The target is a prophage protein from Bizionia paragorgiae, or possibly one domain of it.

Target sequence: MSNLNRKQALVPKMYCRFFGHQYQVSKQVTEFVYEYKCCKCKKEVTTNSKGGLTELTTQSREINAVLEHIHYRRQLKIKGAPIAE

Starting binder: MKKEKFAEKFDKEDKKDLKGDIKKLIKIYNRLKKEKKKSGSSGDADDLVEYLEKNLKILEEMLQEIIEADEEED

In silico complex, binder last:
Amino acid sequence: MSNLNRKQALVPKMYCRFFGHQYQVSKQVTEFVYEYKCCKCKKEVTTNSKGGLTELTTQSREINAVLEHIHYRRQLKIKGAPIAE
Amino acid sequence: MKKEKFAEKFDKEDKKDLKGDIKKLIKIYNRLKKEKKKSGSSGDADDLVEYLEKNLKILEEMLQEIIEADEEED
């Protein structure tokens, strides 16, 4: 049946409106920047400049992708540089 | 050689990647500032501008350290 499996979005959103979001880390972008996803409604948020959370928008995703690439490259240089014993 | 200084050397490709990534962030930053001026918006646009300014400062400092380390090897 082609109902949008109605309600997958409605019930979790109403739950979060009444009880709040339960965010879990979905990705560490840098040492100080994280992305989170609500385990109920699946809303995504990221660390903002003020130490709180803000909605993960197309623009903030684009920014985080660049930061993640830079952080990844830096970690490779730190961890891959020395010769192991 | 048992150990070397961490992050003491970036090759040419690594420097190009970092410069390119910083340029991408600067383009996004300029785009957001234009949108802020045109729309007169606040809240979300201001947060993103501050976010980029903080990260760009950190990245410029990191790039400068890499350039200085590279010059010491040459």
């Amino acid at each position: 049946m082609s109902n949008l499996n109605r309600k997958q979005a409605l019930v979790p959103k109403m739950y979060c409106r009444f009880f709040g979001h339960q965010y879990q880390v979905s990705k560490q972008v840098t040492e100080f920047v994280y992305e989170y996803k609500c385990c109920k409604c699946k809303k995504e948020v990221t660390t903002n400049s003020k130490g709180g959370l803000t909605e993960l928008t197309t623009q903030s995703r684009e920014i985080n992708a660049v930061l993640e690439h830079i952080h990844y490259r830096r970690q490779l240089k730190i961890k891959g540089a020395p010769i192991a014993e | 050689m048992k150990k070397e200084k961490f992050a003491e050397k970036f090759d040419k490709e690594d420097k190009k990647d970092l410069k390119g990534d910083i340029k991408k962030l600067i383009k996004i930053y300029n785009r957001l500032k234009k949108e802020k001026k045109k729309s007169g918006s606040s809240g979300d646009a201001d947060d993103l501008v501050e976010y980029l300014e903080k990260n760009l400062k950190i990245l410029e400092e990191m790039l400068q350290e890499i350039i200085e380390a590279d010059e010491e090897e040459d």

The site runs along the target's helical stretch from Gln59 to Lys79 and takes in the nearby Val33 and Thr47 to Lys50. The 74-residue binder meets it with two helices and an N-terminal loop. All structures and changes in binding here are predictions, not measurements. Every edit is to the binder, and each variant is compared with the parent sequence, the best design so far.

Problem: What comes of changing lysine 2 to arginine, in the loop?

Solution: The model sees no real difference, so the parent sequence stays. Neither side chain keeps steady contact with the target.

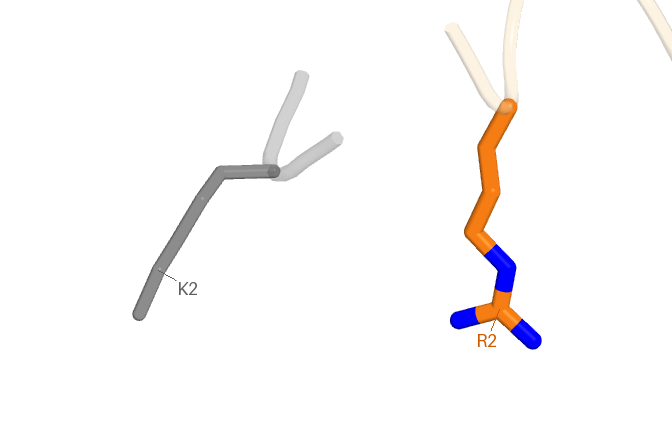
Lysine 2 to arginine, with the old side chain gray and the new orange; target residues, blue in the close-ups, are too distant to appear. Here and below, any dashes link polar atoms that lie close in one sampled model; the text follows the consensus of the predictions, so the two can differ.

Problem: How do glutamate 50 to arginine and leucine 52 to phenylalanine fare in the second helix?

Solution: The variant is less likely to bind, by the model, which cannot place it reliably. Glu50 grazed the target's Ser49 and Lys50, and Leu52 packed against its Ile63. Charge repulsion or crowding could be responsible.

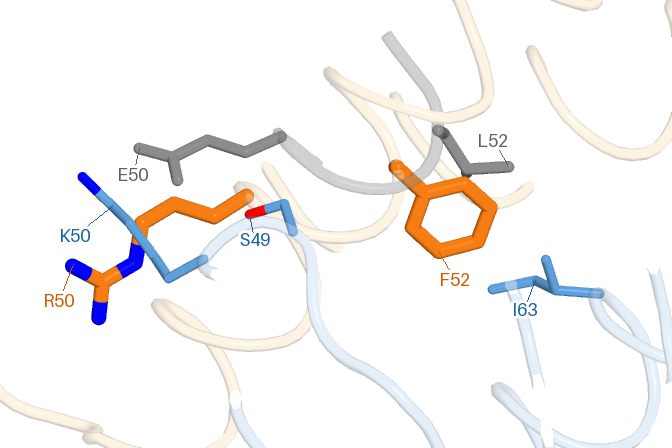
Glutamate 50 to arginine and leucine 52 to phenylalanine, with target Ser49, Lys50 and Ile63.

Problem: What about isoleucine 28 to glutamine, in the first helix?

Solution: Binding is predicted to be less likely, and the pose becomes uncertain. Ile28 rested against the target's Glu62 and Ile63, where a polar amide is probably a poor substitute for a branched hydrocarbon.

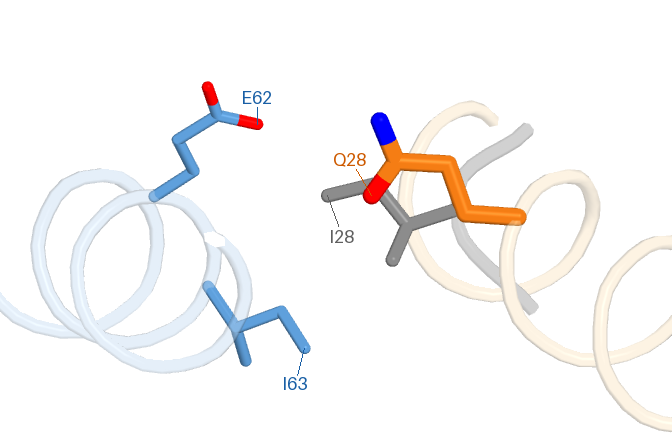
Isoleucine 28 to glutamine, with target Glu62 and Ile63.

Problem: What follows from phenylalanine 10 to tryptophan with glutamate 60 to lysine?

Solution: The model finds this variant more likely to bind, and it becomes the parent sequence. Phe10 lay against the target's Lys77, whereas Trp10 lies against its Arg74, a good partner for a broad aromatic ring. The binder's Asp17 also gains a hydrogen bond to target His69. Position 60 has no steady contact either way, but its charge reversal may contribute.

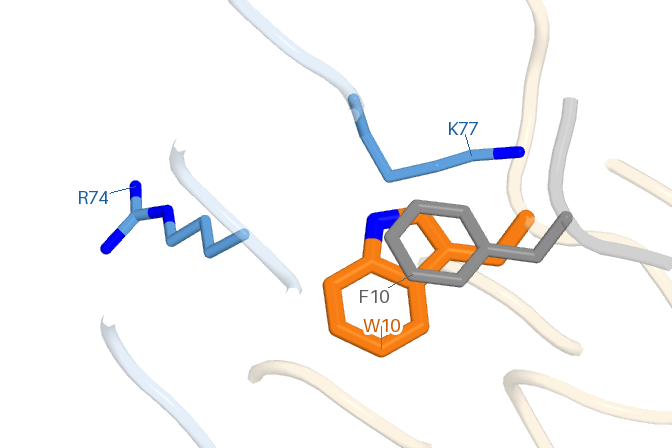
Phenylalanine 10 to tryptophan, with target Arg74 and Lys77.

Problem: How does the binder take leucine 18 to valine and methionine 62 to glutamate?

Solution: It is less likely to bind, by the model. The shorter Val18 loses leucine's contact with target Ile70, while Glu62 replaces methionine's packing on target Arg74 with a salt bridge. The binder's Asp17 now packs against target Arg73 but loses its hydrogen bond to His69.

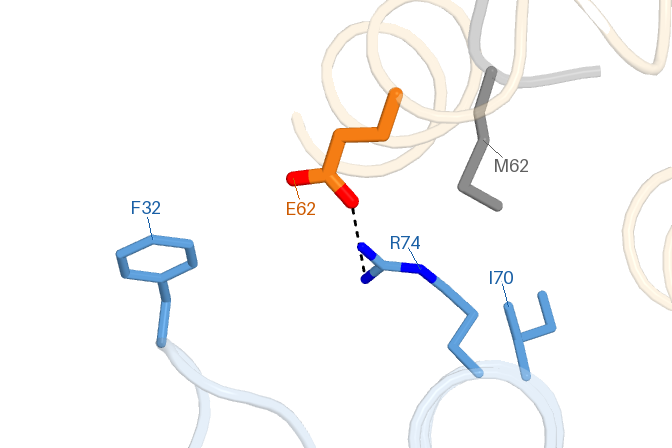
Methionine 62 to glutamate, with target Phe32, Ile70 and Arg74.

Problem: And if tryptophan 10 to tyrosine accompanies methionine 62 to glutamate?

Solution: The prediction is about level, and neither edit is kept. Tyr10 loses the contact with target Arg74, Glu62 again forms a salt bridge there, and Asp17 again loses its hydrogen bond. This suggests that Val18 was the main cost in the previous variant.

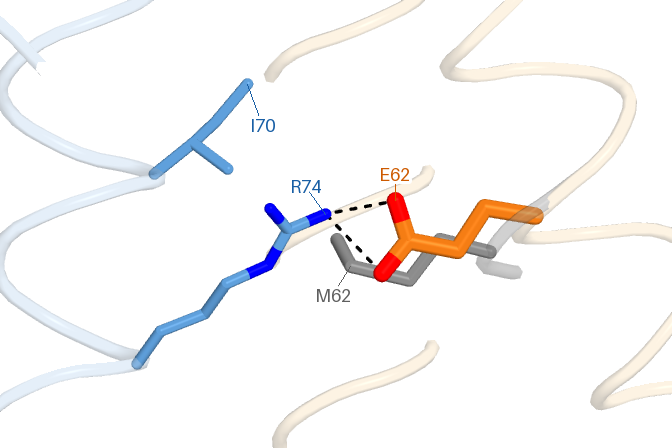
Methionine 62 to glutamate, with target Ile70 and Arg74.

Problem: What do aspartate 17 to threonine and leucine 25 to phenylalanine do to the first helix?

Solution: They make binding far less likely, by the model, with no dependable pose. Asp17 had a hydrogen bond to target His69 and a salt bridge to Arg73, while Leu25 sat against target Ile63 and Val66. Lost polar bonds or an oversized ring could explain it.

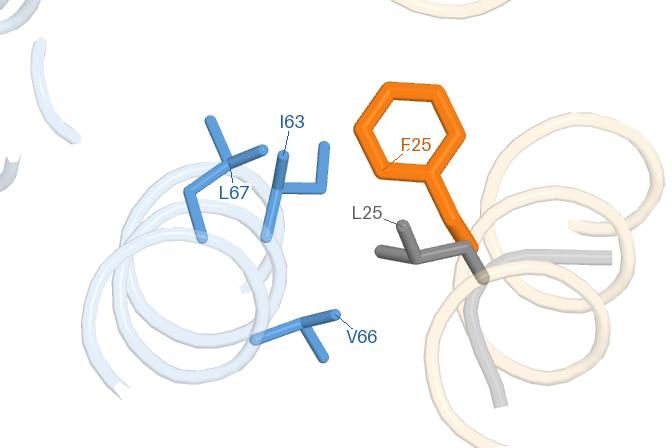
Leucine 25 to phenylalanine, with target Ile63, Val66 and Leu67.

Problem: What is the effect of leucine 48 to asparagine with glutamate 50 to valine?

Solution: Predicted binding hardly moves, and the parent sequence stands. Position 48 shifts from target Gln59 and Ser60 to Ile63, Val50 only brushes target Ser49 where glutamate packed, and the binder's Glu35 loses its hydrogen bond to Gln59. These contacts appear negotiable.

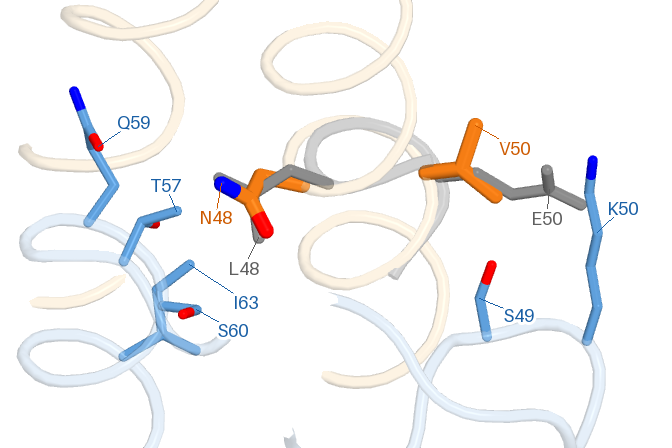
Leucine 48 to asparagine and glutamate 50 to valine, with target Ser49, Lys50, Gln59, Ser60 and Ile63.

Problem: How about tyrosine 51 to histidine with leucine 52 to lysine?

Solution: By the model, this variant is much less likely to bind, and its placement is unclear. Tyr51 covered the target's Val33, Ser49, Ile63 and Leu67 and hydrogen-bonded to its Asn64, while Leu52 met Ile63. Both replacements are more polar, which probably suits this largely hydrophobic patch badly.

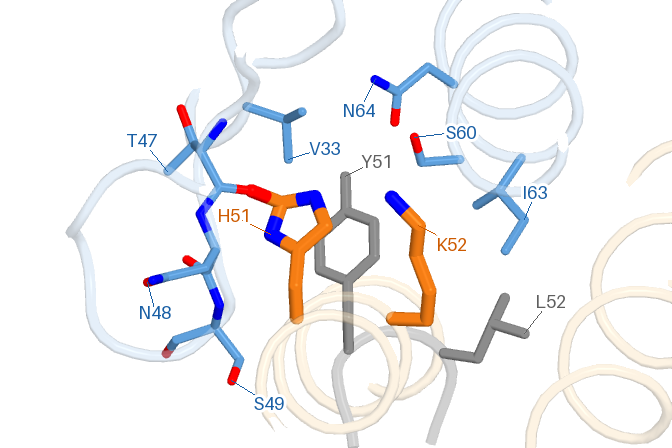
Tyrosine 51 to histidine and leucine 52 to lysine, with target Val33, Ser49, Ile63 and Asn64.

Problem: What happens with aspartate 21 to glutamate and aspartate 47 to glutamate?

Solution: The model rates the variant about the same, so it is set aside. Glu21 still packs on target Val66 and Ile70, but leans on His69 instead of hydrogen-bonding to it. Position 47 moves from grazing target Ser49 and Lys50 to hydrogen-bonding with Asn48 and Thr54, while the binder's Lys54 loses its bond to the Ser49 backbone. Gains and losses may cancel.

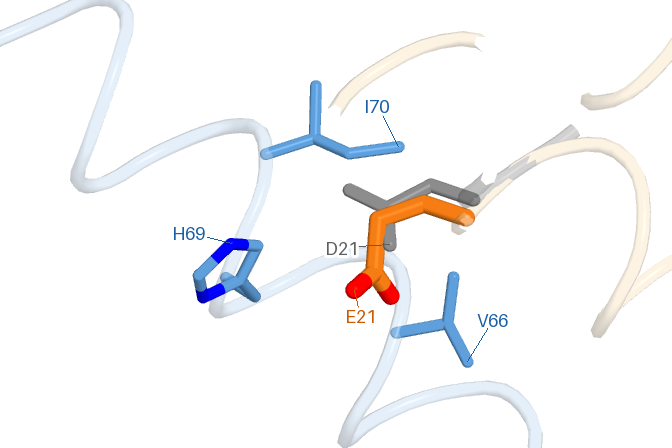
Aspartate 21 to glutamate, with target Val66, His69 and Ile70.

Problem: Where does leucine 25 to phenylalanine with glutamate 50 to aspartate lead?

Solution: The computed likelihood of binding drops sharply, and no reliable pose emerges. Glu50 rested on target Ser49, but an earlier variant tolerated valine there. Both variants with Phe25 fare very poorly, suggesting that the ring cannot fit where leucine meets target Ile63 and Val66.

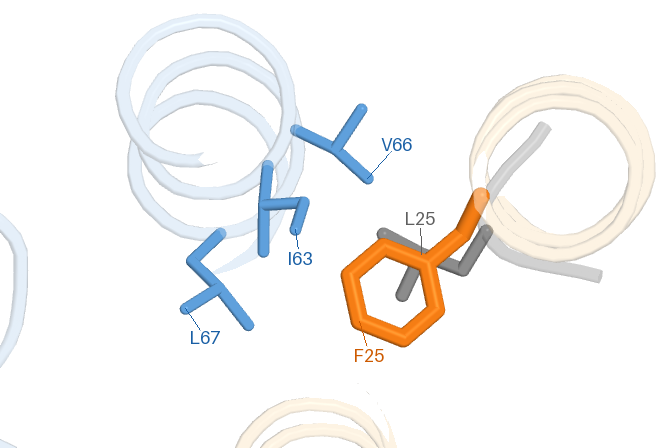
Leucine 25 to phenylalanine, with target Ile63, Val66 and Leu67.

Problem: What results from aspartate 17 to glutamate with leucine 48 to asparagine?

Solution: Binding is about as likely as before, by the model, and the parent sequence remains. Glu17 packs against target His69 and Arg73 without aspartate's polar bonds, and Asn48 again shifts to target Ile63. Those bonds seem dispensable.

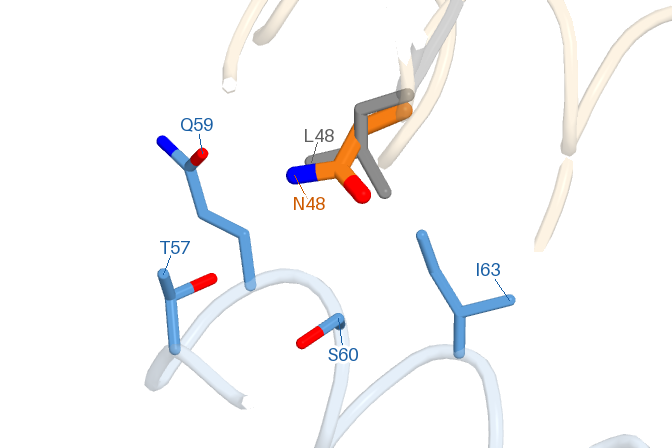
Leucine 48 to asparagine, with target Thr57, Gln59, Ser60 and Ile63.

Problem: How do methionine 1 to serine and tyrosine 51 to phenylalanine turn out?

Solution: Together they make binding more likely, by the model, and both carry forward. Phe51 gives up the hydrogen bond to target Asn64 but keeps the packing on Val33, Ser49, Ile63 and Leu67, so the ring seems to matter more than the hydroxyl. The binder's Asp47 gains hydrogen bonds to target Ser49 and packs against Asn48. Position 1 has no steady contact either way, though its edit is not tested alone.

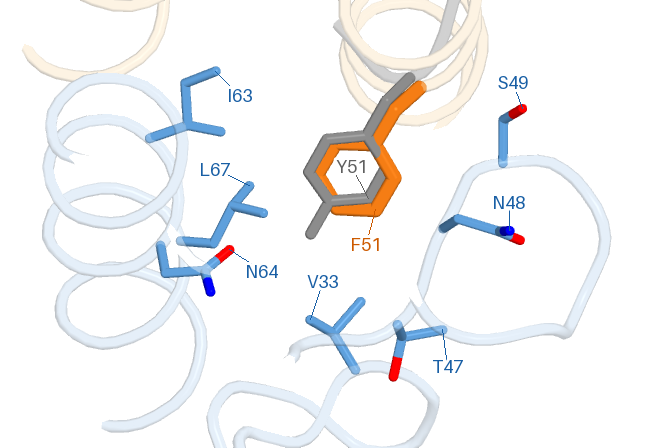
Tyrosine 51 to phenylalanine, with target Val33, Ser49, Ile63, Asn64 and Leu67.

Problem: What comes of lysine 5 to arginine with aspartate 44 to proline?

Solution: The prediction is essentially unchanged, and neither is adopted. Position 5 has no steady contact before or after, and Pro44 loses only a glancing touch on target Thr54.

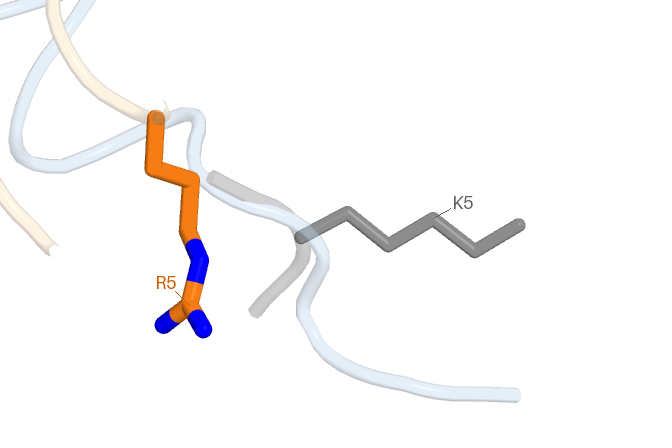
Lysine 5 to arginine, with no target residue near enough to draw.

Problem: What does leucine 52 to lysine do alone?

Solution: The binder becomes far less likely to bind, by the model, and has no trustworthy pose. Lysine probably brings an unwelcome charge to where leucine packs on target Ile63. This edit could account for the earlier drop with His51, leaving histidine's own effect unknown.

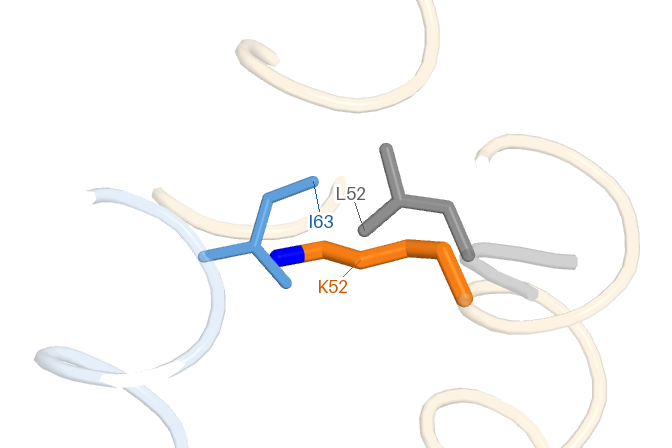
Leucine 52 to lysine, with target Ile63.

Problem: And asparagine 55 to glutamine, in the second helix?

Solution: The model considers binding more likely, making this the parent sequence. Both residues pack against target Leu67, so the contacts do not explain the gain. Glutamine's extra methylene may fit better, or its greater helix propensity may help.

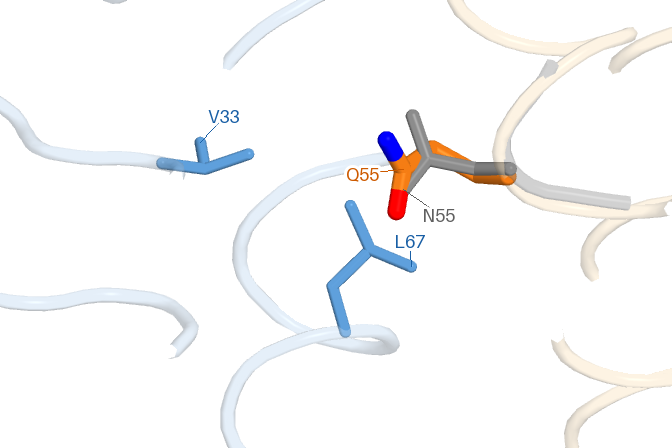
Asparagine 55 to glutamine, with target Val33 and Leu67.

Problem: What follows from aspartate 17 to threonine with leucine 59 to isoleucine?

Solution: This variant is more likely to bind, by the model, and both edits are kept. Thr17 packs against target Arg73 instead of forming a salt bridge, and Ile59 only skims target Leu67 and Ile70, where leucine packed on Ile70. Meanwhile the binder's loop settles onto target Lys77, through Phe6 packing and backbone hydrogen bonds from Ala7 and Glu8. That may explain the gain, though neither edit can claim it alone. Thr17's acceptance here also casts further suspicion on Phe25, its earlier partner.

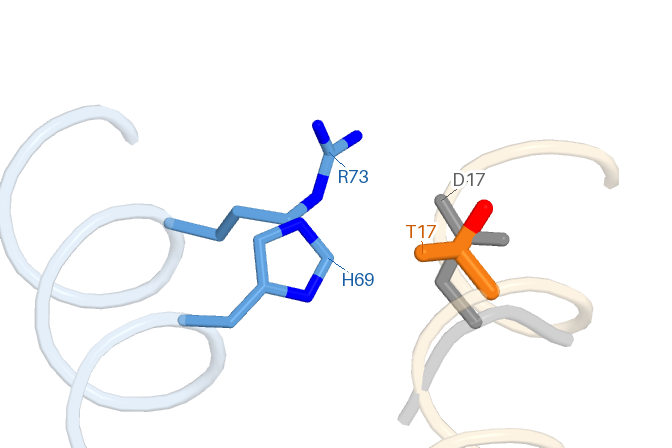
Aspartate 17 to threonine, with target His69 and Arg73.

Problem: How do lysine 54 to arginine and methionine 62 to glycine fare?

Solution: Predicted binding becomes much less likely, so the parent sequence stays. Arg54 loses the hydrogen bond to the target's Ser49 backbone, and Gly62 loses methionine's packing on target Ile70 and Arg74. The loop's backbone bonds to target Lys77 also vanish, although the binder's Phe51 gains contact with target Asn48. Glycine may both leave a gap and weaken the helix, but the two edits are not separated.

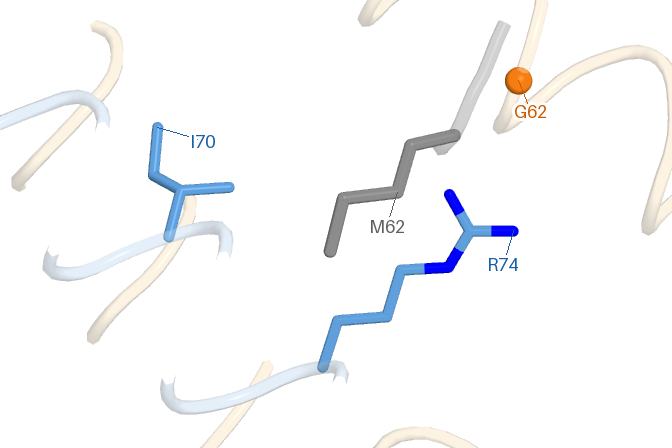
Methionine 62 to glycine, with target Ile70 and Arg74.

The best design carries Ser1, Trp10, Thr17, Phe51, Gln55, Ile59 and Lys60. By the model, it is far more likely to bind than the starting binder, and its interface is confidently predicted.

Final binder: SKKEKFAEKWDKEDKKTLKGDIKKLIKIYNRLKKEKKKSGSSGDADDLVEFLEKQLKIIKEMLQEIIEADEEED

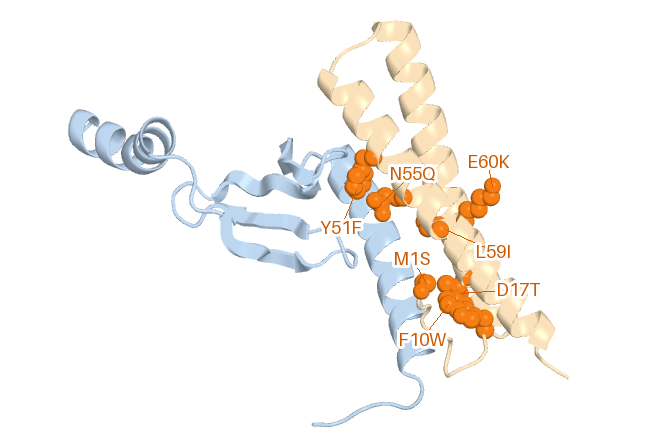
The final complex, with the target pale blue, the binder pale orange and side chains that differ from the start as orange spheres.

The predictions favor a hydrophobic core over the target's Ile63, Val66, Leu67 and Ile70, supplied by binder Leu18, Leu25, Ile28, Phe51 and Leu52, with glutamine at 55 beside Leu67. Toward the target's Arg74 and Lys77, the favored design offers tryptophan at 10, a long side chain at 62 and a loop that bonds backbone to backbone. Around the rim, binder Asp14 pairs with target Arg73 and Lys77, and Arg31 with target Glu62, though neither is varied here. Binder positions 17 and 48 appear tolerant.

The clearest things to avoid, by the model, are lysine at 52 and glutamine at 28. Paired edits also argue against phenylalanine at 25, valine at 18 and glycine at 62. Overall, the predictions favor well-fitted nonpolar packing over preserving every hydrogen bond or salt bridge.